Designing a minibinder against an OsmC family protein

How does a small protein grip a surface that is mostly charged? The site on this OsmC family protein from Priestia is largely helical and rich in lysine, with a few hydrophobic side chains among the polar ones. Lysine offers both a positive tip and a greasy stem, so a binder has to balance pairing charges against burying nonpolar surface.

Target sequence: MRFIVGNDETVTAKHAYNDLVISPNQEKGFRPVDVLTSAIVGCASLTFKKITDKQRVNIKSLSVETQVKRILEEANRIKEIKIQFIVEGANLSEVKIKKALDLTMKNCGMIQSVKEAIEIMPSFRILPSGNEQ

Starting minibinder, 71 residues: SSSAESVTEATFNAAKAAFAPFMNGDDTAMRNFLRRNGIDVSDDDLDDEELLDAFMDLFLAMDAARDAASG

Predicted starting complex, target first:
């Protein structure tokens, strides 16, 4: 993969799908912390969805929220990422969802790649499906 | 002991090797793994959900034991 370093606080990752613009300035691109968090969550979310599809749980919507904690005195490195899976559906089993989340953590390549440096703290919340979807 | 850790690690690695094909629609390695670990899958009527349930309980227990042995 090729990267172009600009004179405008940007680094552009050249990719066949689309360019990814990285910047400390959020008006110019994605912050490095947001790109790394997005890679971890994207991997975890895709893994979780594959597992829950095999479980035949009836998930109507899936979203993920994160909180990132950094250590200023260690070059502002990421210390922990809290990842909350928000699972909407009818008659969802907490036991099945918890097992799927636990298995996700152990089989997500991006989480396994960072686990020695970043504490990944998974949780989930079940929202019952309403009549207005 | 490295031999005790080697047996636990080998079983954990076999579980991981069974999981990836299963997620891609090939349950052969999964059925073999479960059978070797005492789960009766001789009847082909077990579906993917049932195979996954048995695997999840076994794998998560083995992973917890592996973490304890290494830590």
């Amino acid at each position: 993969m090729r990267f172009i370093v600009g004179n405008d606080e940007t680094v552009t990752a050249k990719h066949a799908y689309n360019d990814l613009v990285i910047s400390p300035n959020q008006e110019k691109g994605f912050r490095p912390v947001d790109v790394l968090t997005s890679a971890i969550v994207g991997c975890a979310s895709l893994t979780f969805k594959k597992i829950t599809d095999k479980q035949r749980v009836n998930i109507k919507s899936l979203s993920v929220e994160t909180q990132v904690k950094r250590i200023l005195e260690e070059a502002n490195r990421i210390k922990e990422i809290k990842i909350q899976f928000i699972v909407e559906g009818a008659n969802l089993s907490e036991v099945k969802i918890k097992k799927a989340l636990d298995l996700t953590m152990k089989n997500c390549g991006m989480i396994q790649s960072v686990k020695e440096a970043i504490e990944i703290m998974p949780s989930f919340r079940i929202l019952p499906s309403g009549n207005e979807q | 002991s490295s031999s005790a850790e080697s047996v636990t690690e080998a079983t954990f690695n076999a579980a991981k090797a069974a999981f990836a094909p299963f997620m891609n629609g090939d349950d052969t390695a999964m059925r073999n793994f479960l059978r070797r670990n005492g789960i009766d899958v001789s009847d082909d009527d077990l579906d993917d959900e049932e195979l996954l349930d048995a695997f999840m309980d076994l794998f998560l227990a083995m992973d917890a034991a592996r973490d304890a042995a290494s830590g």

All structures here are computed, and each change in binding reflects how a structure prediction model rates the interface, with nothing measured. The starting design meets the target mainly through its first and third helices. Each mutant is made from, and compared with, the best design so far, called the reference.

1. What does G25W/M56Y do to the starting design? Predicted binding is much weaker. The binder's Gly25 sits in a loop with no steady target contact, while Met56, in helix 3, lies against the target's Lys99, Ala100 and Leu103. Both become bulky aromatics, and the mutant cannot be placed reliably on the target, so neither substitution can be singled out.

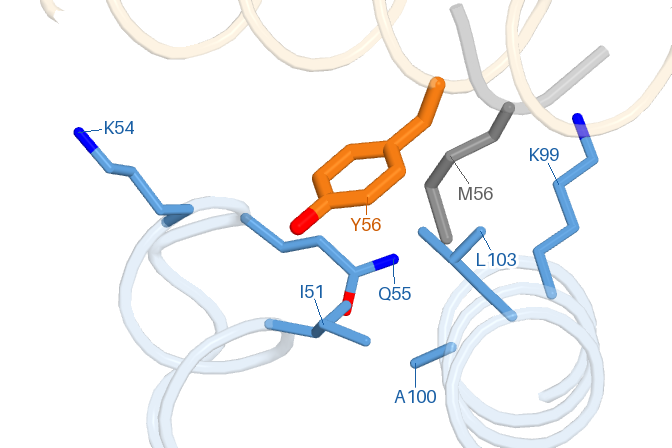
M56Y, laid onto the earlier design's pose near target Lys99, Ala100 and Leu103, with the old side chain gray, the new one orange and target residues blue. These views use one predicted model apiece and draw its polar contacts as dashes; some don't hold up in repeat predictions, and the text doesn't count them.

2. How does D48V/F59H fare? It weakens predicted binding and leaves the docking uncertain. In helix 3 of the reference, Asp48 forms a salt bridge with the target's Lys54, and Phe59 rests on the target's Leu103 and Lys106. Valine cannot pair with a charge and histidine is more polar than phenylalanine, so either could be responsible.

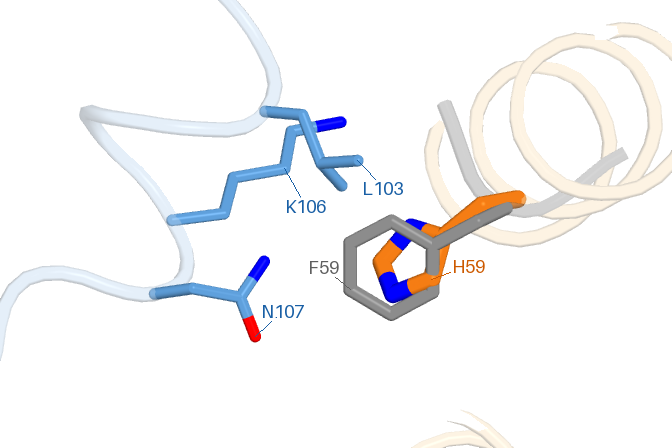
F59H near target Leu103, Lys106 and Asn107.

3. What follows from F19I/L52R? Predicted binding falls sharply, and no dependable complex emerges. The binder's Phe19, in helix 1, covers the target's Ile51, Leu103 and Asn107, while Leu52, in helix 3, meets the target's Lys54 and Gln55. Losing the broad ring may hurt, as may adding a positive charge beside a lysine.

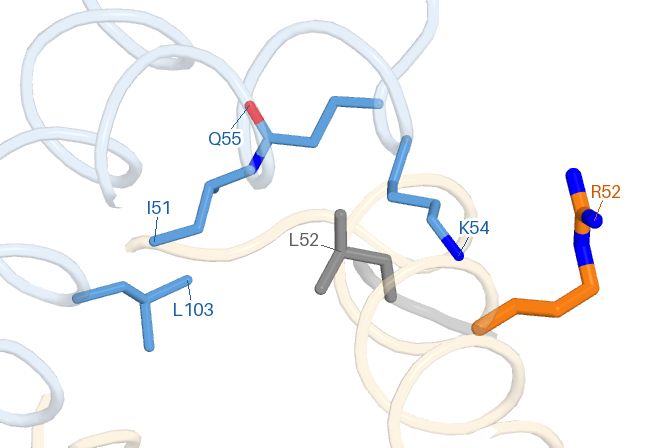
L52R near target Ile51, Lys54 and Gln55.

4. What is the effect of F59M/D63R in helix 3? The mutant is predicted to bind more weakly, in an orientation that remains unsettled. Both original residues touch the target's Lys106, Phe59 with its ring and Asp63 through a salt bridge. Arginine turns that attraction into a likely repulsion, although the missing ring could matter too.

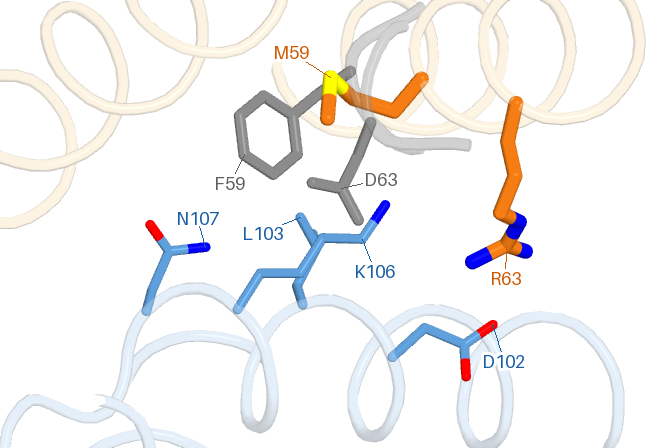
F59M/D63R near target Leu103 and Lys106.

5. And D63M on its own? Predicted binding is weaker, again without a trustworthy pose. Methionine could lie along the stem of the target's Lys106, but it cannot replace the salt bridge made by the binder's Asp63. With the position now isolated, a negative charge here appears useful.

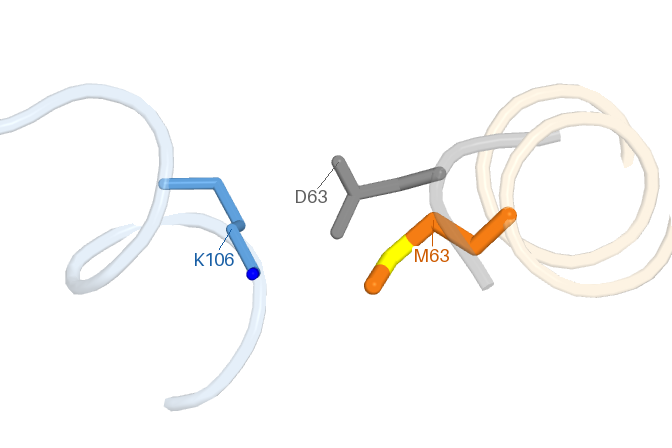
D63M, laid onto the earlier design's pose, beside target Lys106.

6. What happens with A68E, near the end of helix 3? Predicted binding is about the same. Neither alanine nor glutamate makes steady contact with the target, and a salt bridge appearing elsewhere, between binder Glu49 and target Arg56, brings no clear benefit. The substitution is not kept.

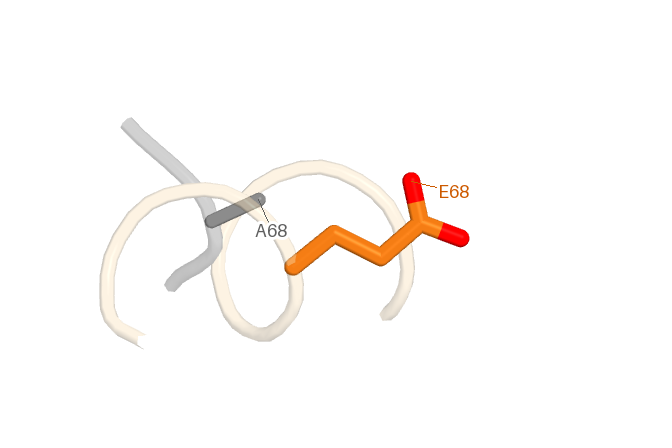
A68E, with no target residue close enough to be drawn.

7. How does the interface respond to D48W/E49D? Predicted binding is far weaker, and the mutant finds no convincing position. At the start of helix 3, the reference pairs Asp48 with the target's Lys54, while Glu49 lies against the target's Gln55 and pairs with Lys96. Tryptophan removes one charge and aspartate shortens the reach of the other, so both pairings may suffer.

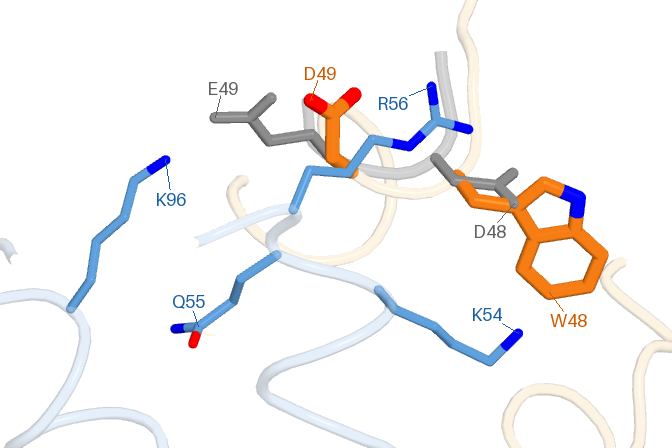
D48W/E49D near target Lys54, Gln55, Arg56 and Lys96.

8. What comes of F19W/M56K? The result is a large drop in predicted binding, with no reliable complex to inspect. The binder's Phe19 and Met56 both touch the target's Leu103. Tryptophan may crowd that patch, and lysine brings a positive charge close to the target's Lys99, but their effects cannot be separated.

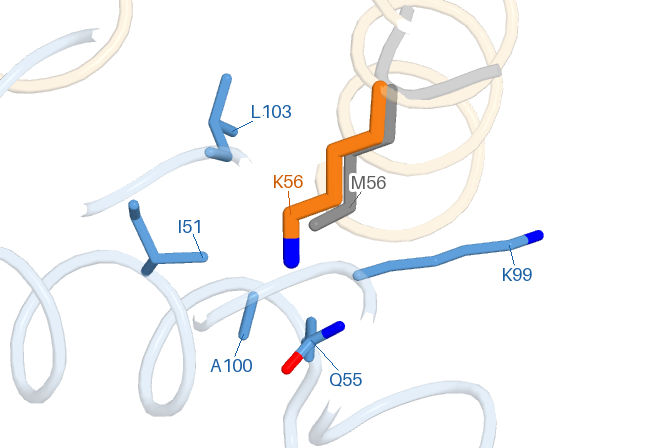
M56K, laid onto the earlier design's pose, near target Lys99, Ala100 and Leu103.

9. What does G25N do in the loop after helix 1? It leaves predicted binding essentially unchanged. The binder's Asn25 donates or accepts a hydrogen bond at the target's Lys54, where glycine had no steady contact. An exposed hydrogen bond may do little more than replace one made with water. The starting design remains the reference.

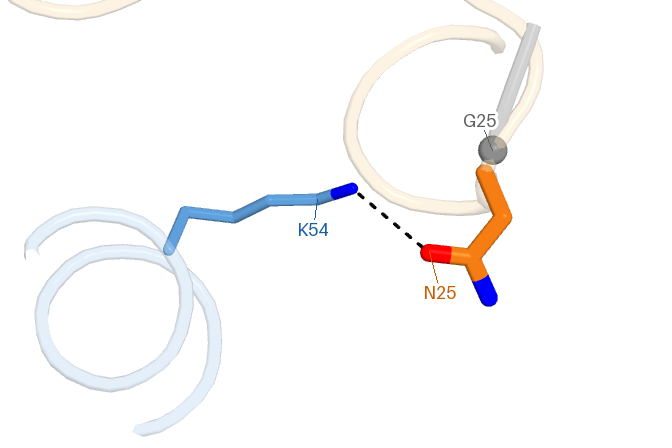
G25N beside target Lys54.

10. How does M23L/M56Y compare? Predicted binding is stronger, and this mutant becomes the reference. In helix 1, Leu23 keeps methionine's contacts with the target's Lys50 and Ile51 but gives up Lys54. Tyr56 still lies against the target's Lys99 and Leu103, trading Ala100 for Asp102, to which it also hydrogen bonds. A ring with a polar tip plausibly suits this border between greasy and charged surface, though the credit belongs to the pair. Elsewhere, binder Lys16 reaches target Gln112 and Leu52 shifts from Lys54 to Leu103, while Asp57 loses its salt bridge with Lys99 and Phe59 leaves Leu103. Since mutant 1 also carries Tyr56, its loss may stem from Trp25 or from the absence of Leu23.

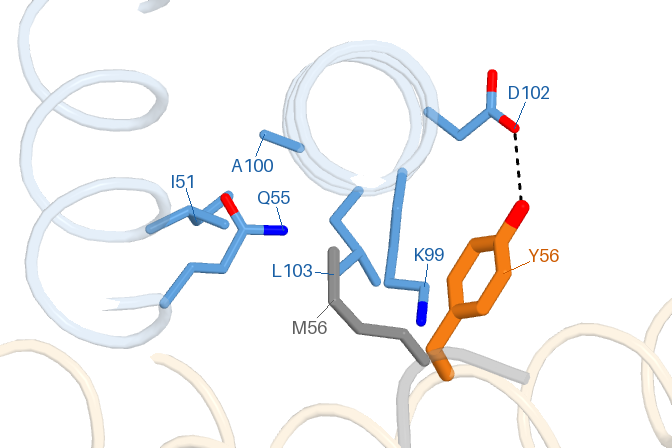
M56Y near target Lys99, Asp102 and Leu103.

11. What is the effect of K16L in helix 1? Predicted binding hardly moves, and the reference stays. The binder trades a hydrogen bond to the target's Gln112 for leucine's contact with Lys106. Binder Phe59 also regains Leu103 as Leu52 loses Ile51, so gains and losses may roughly cancel.

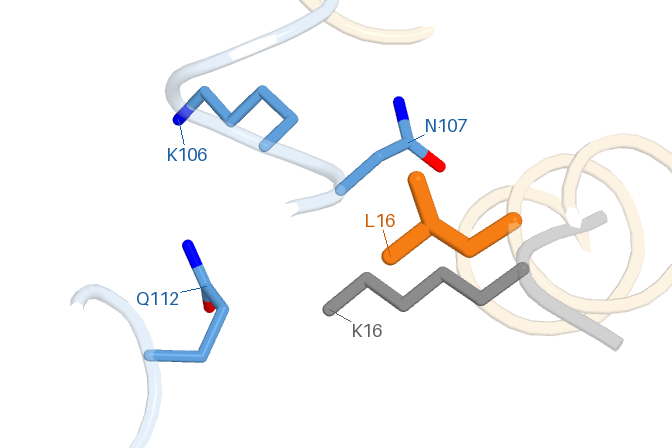
K16L near target Lys106, Asn107 and Gln112.

12. What about F22M, also in helix 1? This mutant has weaker predicted binding. The binder's Phe22 lies along the target's Lys54 and hydrogen bonds to it through the backbone, whereas methionine only grazes it. Binder Leu52 also moves toward Lys54 and away from Ile51, Gln55 and Leu103. The ring probably supports both the lysine stem and the neighbouring packing.

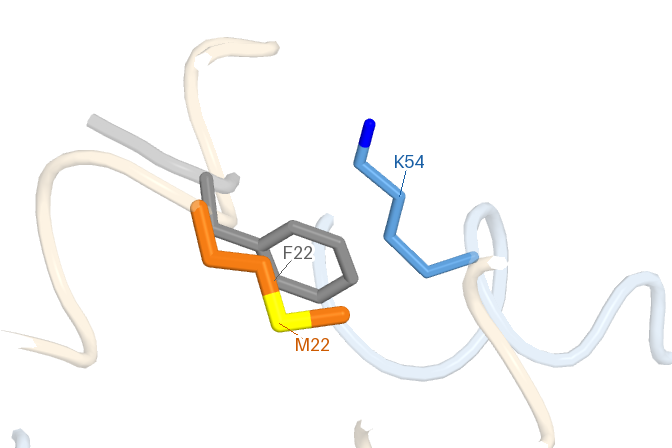
F22M beside target Lys54.

13. How does D53V in helix 3 turn out? Predicted binding weakens. In the reference, Asp53 forms a salt bridge with the target's Lys99, but valine has no steady target contact, and binder Leu52 slips off Ile51. The lost charge pair is a likely cause, perhaps along with valine's poor fit to a helix.

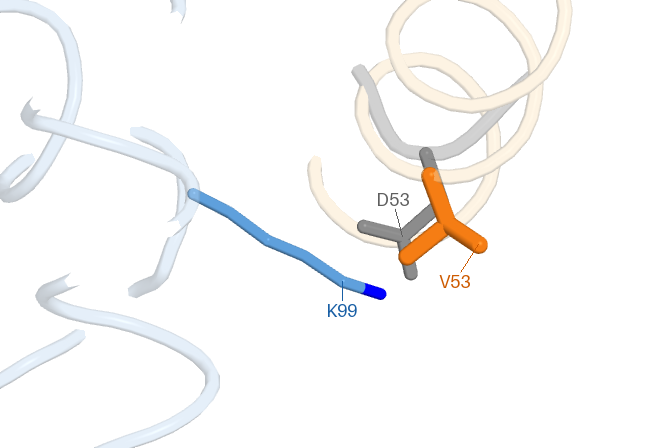
D53V beside target Lys99.

14. What does F55L do, in the same helix? It makes predicted binding much weaker, and the mutant can no longer be docked with confidence. The binder's Phe55 touches the target's Leu103. Leucine is also hydrophobic, so the ring's size and shape seem to matter, either for covering Leu103 or for bracing the binder's own helices.

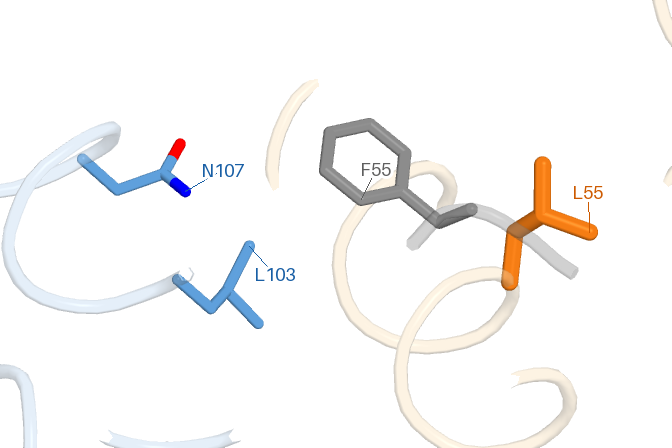
F55L near target Leu103 and Asn107.

15. What follows from K16R/M62L? Predicted binding strengthens, and both substitutions pass into the reference. The binder's Arg16 keeps the hydrogen bond to the target's Gln112 and adds contact with Asn107, while Phe59 returns to Leu103. Position 62, in helix 3, has no steady target contact before or after. Arginine's broad polar head may suit these amide side chains, but an indirect effect of Leu62 cannot be excluded.

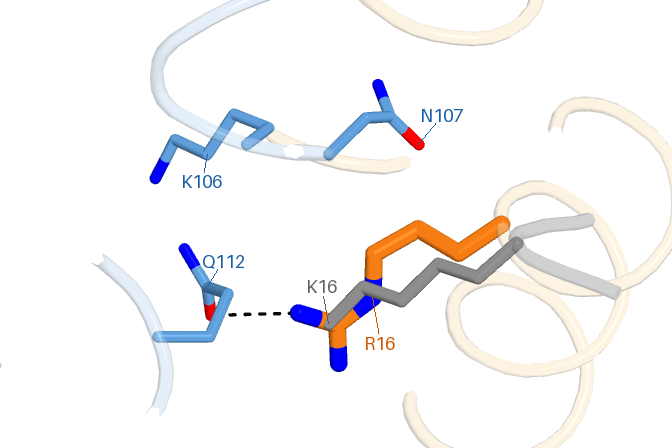
K16R near target Lys106, Asn107 and Gln112.

16. How does A15G in helix 1 fare? Predicted binding is stronger, so Gly15 is carried forward. Neither residue makes steady contact with the target, yet the neighbouring Arg16 now hydrogen bonds to the backbone of the target's Lys106, and binder Phe59 moves from Leu103 to Asn107. Glycine usually destabilizes a helix, but here removing a methyl group may let nearby residues settle differently.

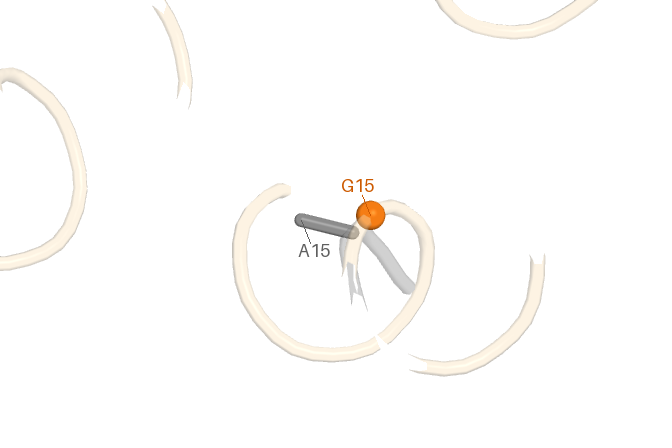
A15G, with no target residue close enough to be drawn.

17. What happens with L52Y/D53N? Predicted binding is far weaker. Tyr52 keeps leucine's contacts with the target's Ile51, Gln55 and Leu103, adds Lys54 and hydrogen bonds to Gln55. Asn53, however, loses the salt bridge to the target's Lys99, binder Phe55 leaves Leu103, and Tyr56 loses its hold on Asp102. The larger ring may displace its neighbours, and the missing charge echoes D53V. A residue can gain contacts while the interface as a whole suffers.

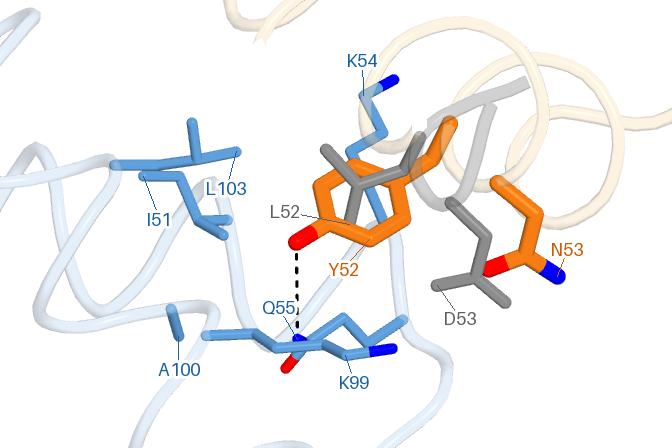
L52Y/D53N near target Ile51, Gln55, Lys99 and Leu103.

18. What is the effect of S6A, early in helix 1? There is no appreciable change in predicted binding. Neither serine nor alanine touches the target steadily, which fits the lack of effect, and the reference keeps Ser6.

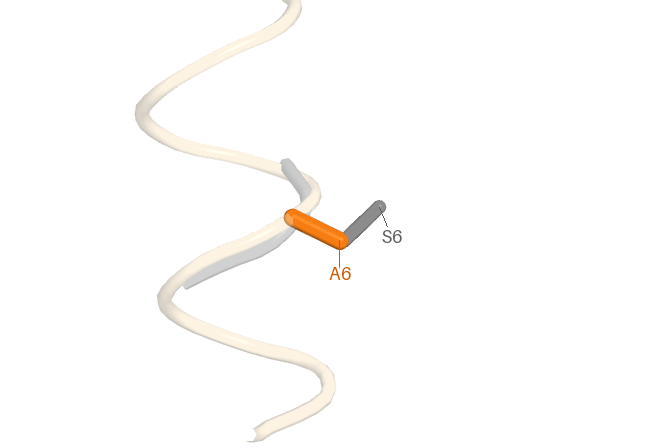
S6A, with no target residue close enough to be drawn.

19. How does R16Y/F19L compare? Predicted binding drops steeply, and the reference stands. Tyr16 rests on the target's Lys106 without arginine's hydrogen bond to its backbone. Leu19 retains the target's Asn107 but no longer reaches Ile51 or Leu103, and the binder's Leu52, Phe59 and Asp63 also lose contacts. Uncovering the hydrophobic patch is a plausible cause, though position 16 may share the blame.

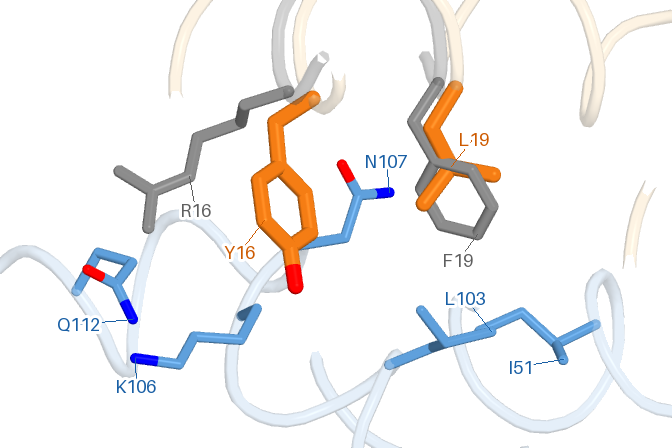
R16Y/F19L near target Ile51, Leu103, Lys106 and Asn107.

The best design overall is mutant 16, which carries A15G/K16R/M23L/M56Y/M62L. Its modelled interface is confident, and its predicted binding is much stronger than that of the starting design.

Final sequence: SSSAESVTEATFNAGRAAFAPFLNGDDTAMRNFLRRNGIDVSDDDLDDEELLDAFYDLFLALDAARDAASG

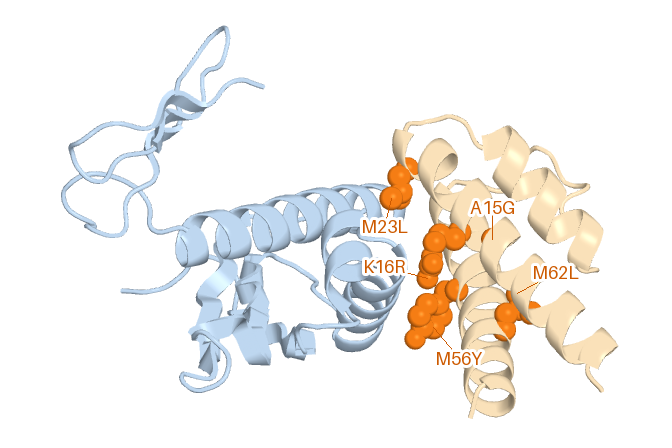
The whole final complex, with the target pale blue, the binder pale orange and side chains that differ from the start shown as orange spheres.

What, then, does this target want? The predictions favor a closely fitted hydrophobic centre over the target's Ile51 and Leu103, supplied by the binder's Phe19, Leu23, Leu52 and Phe55. Around it, Phe22 lies along the target's Lys54 and Phe59 along Lys106 and Asn107. The case for a ring is clearest at positions 22 and 55, which are tested alone. Every mutant that replaces Phe19 or Phe59 also has weaker predicted binding, but each carries a second substitution.

At the rim, the predictions favor acidic side chains facing the target's positive charges. The binder's Asp53 pairs with Lys99 and Asp63 with Lys106, and both are supported by single substitutions. Asp48 with Lys54 and Glu49 with Lys96 are supported only by double mutants, and Asp47 with Arg56 is untested. Tyr56 and Arg16, each introduced with a partner substitution, hydrogen bond to the target's Asp102 and the backbone of Lys106, and glycine is preferred to alanine at position 15.

The predictions argue against shrinking the interface rings or removing the paired acids and, less directly, against crowding the centre or adding positive charge opposite the target's lysines. An extra contact alone is no guarantee of stronger predicted binding, so each substitution is best judged together with what it does to its neighbours.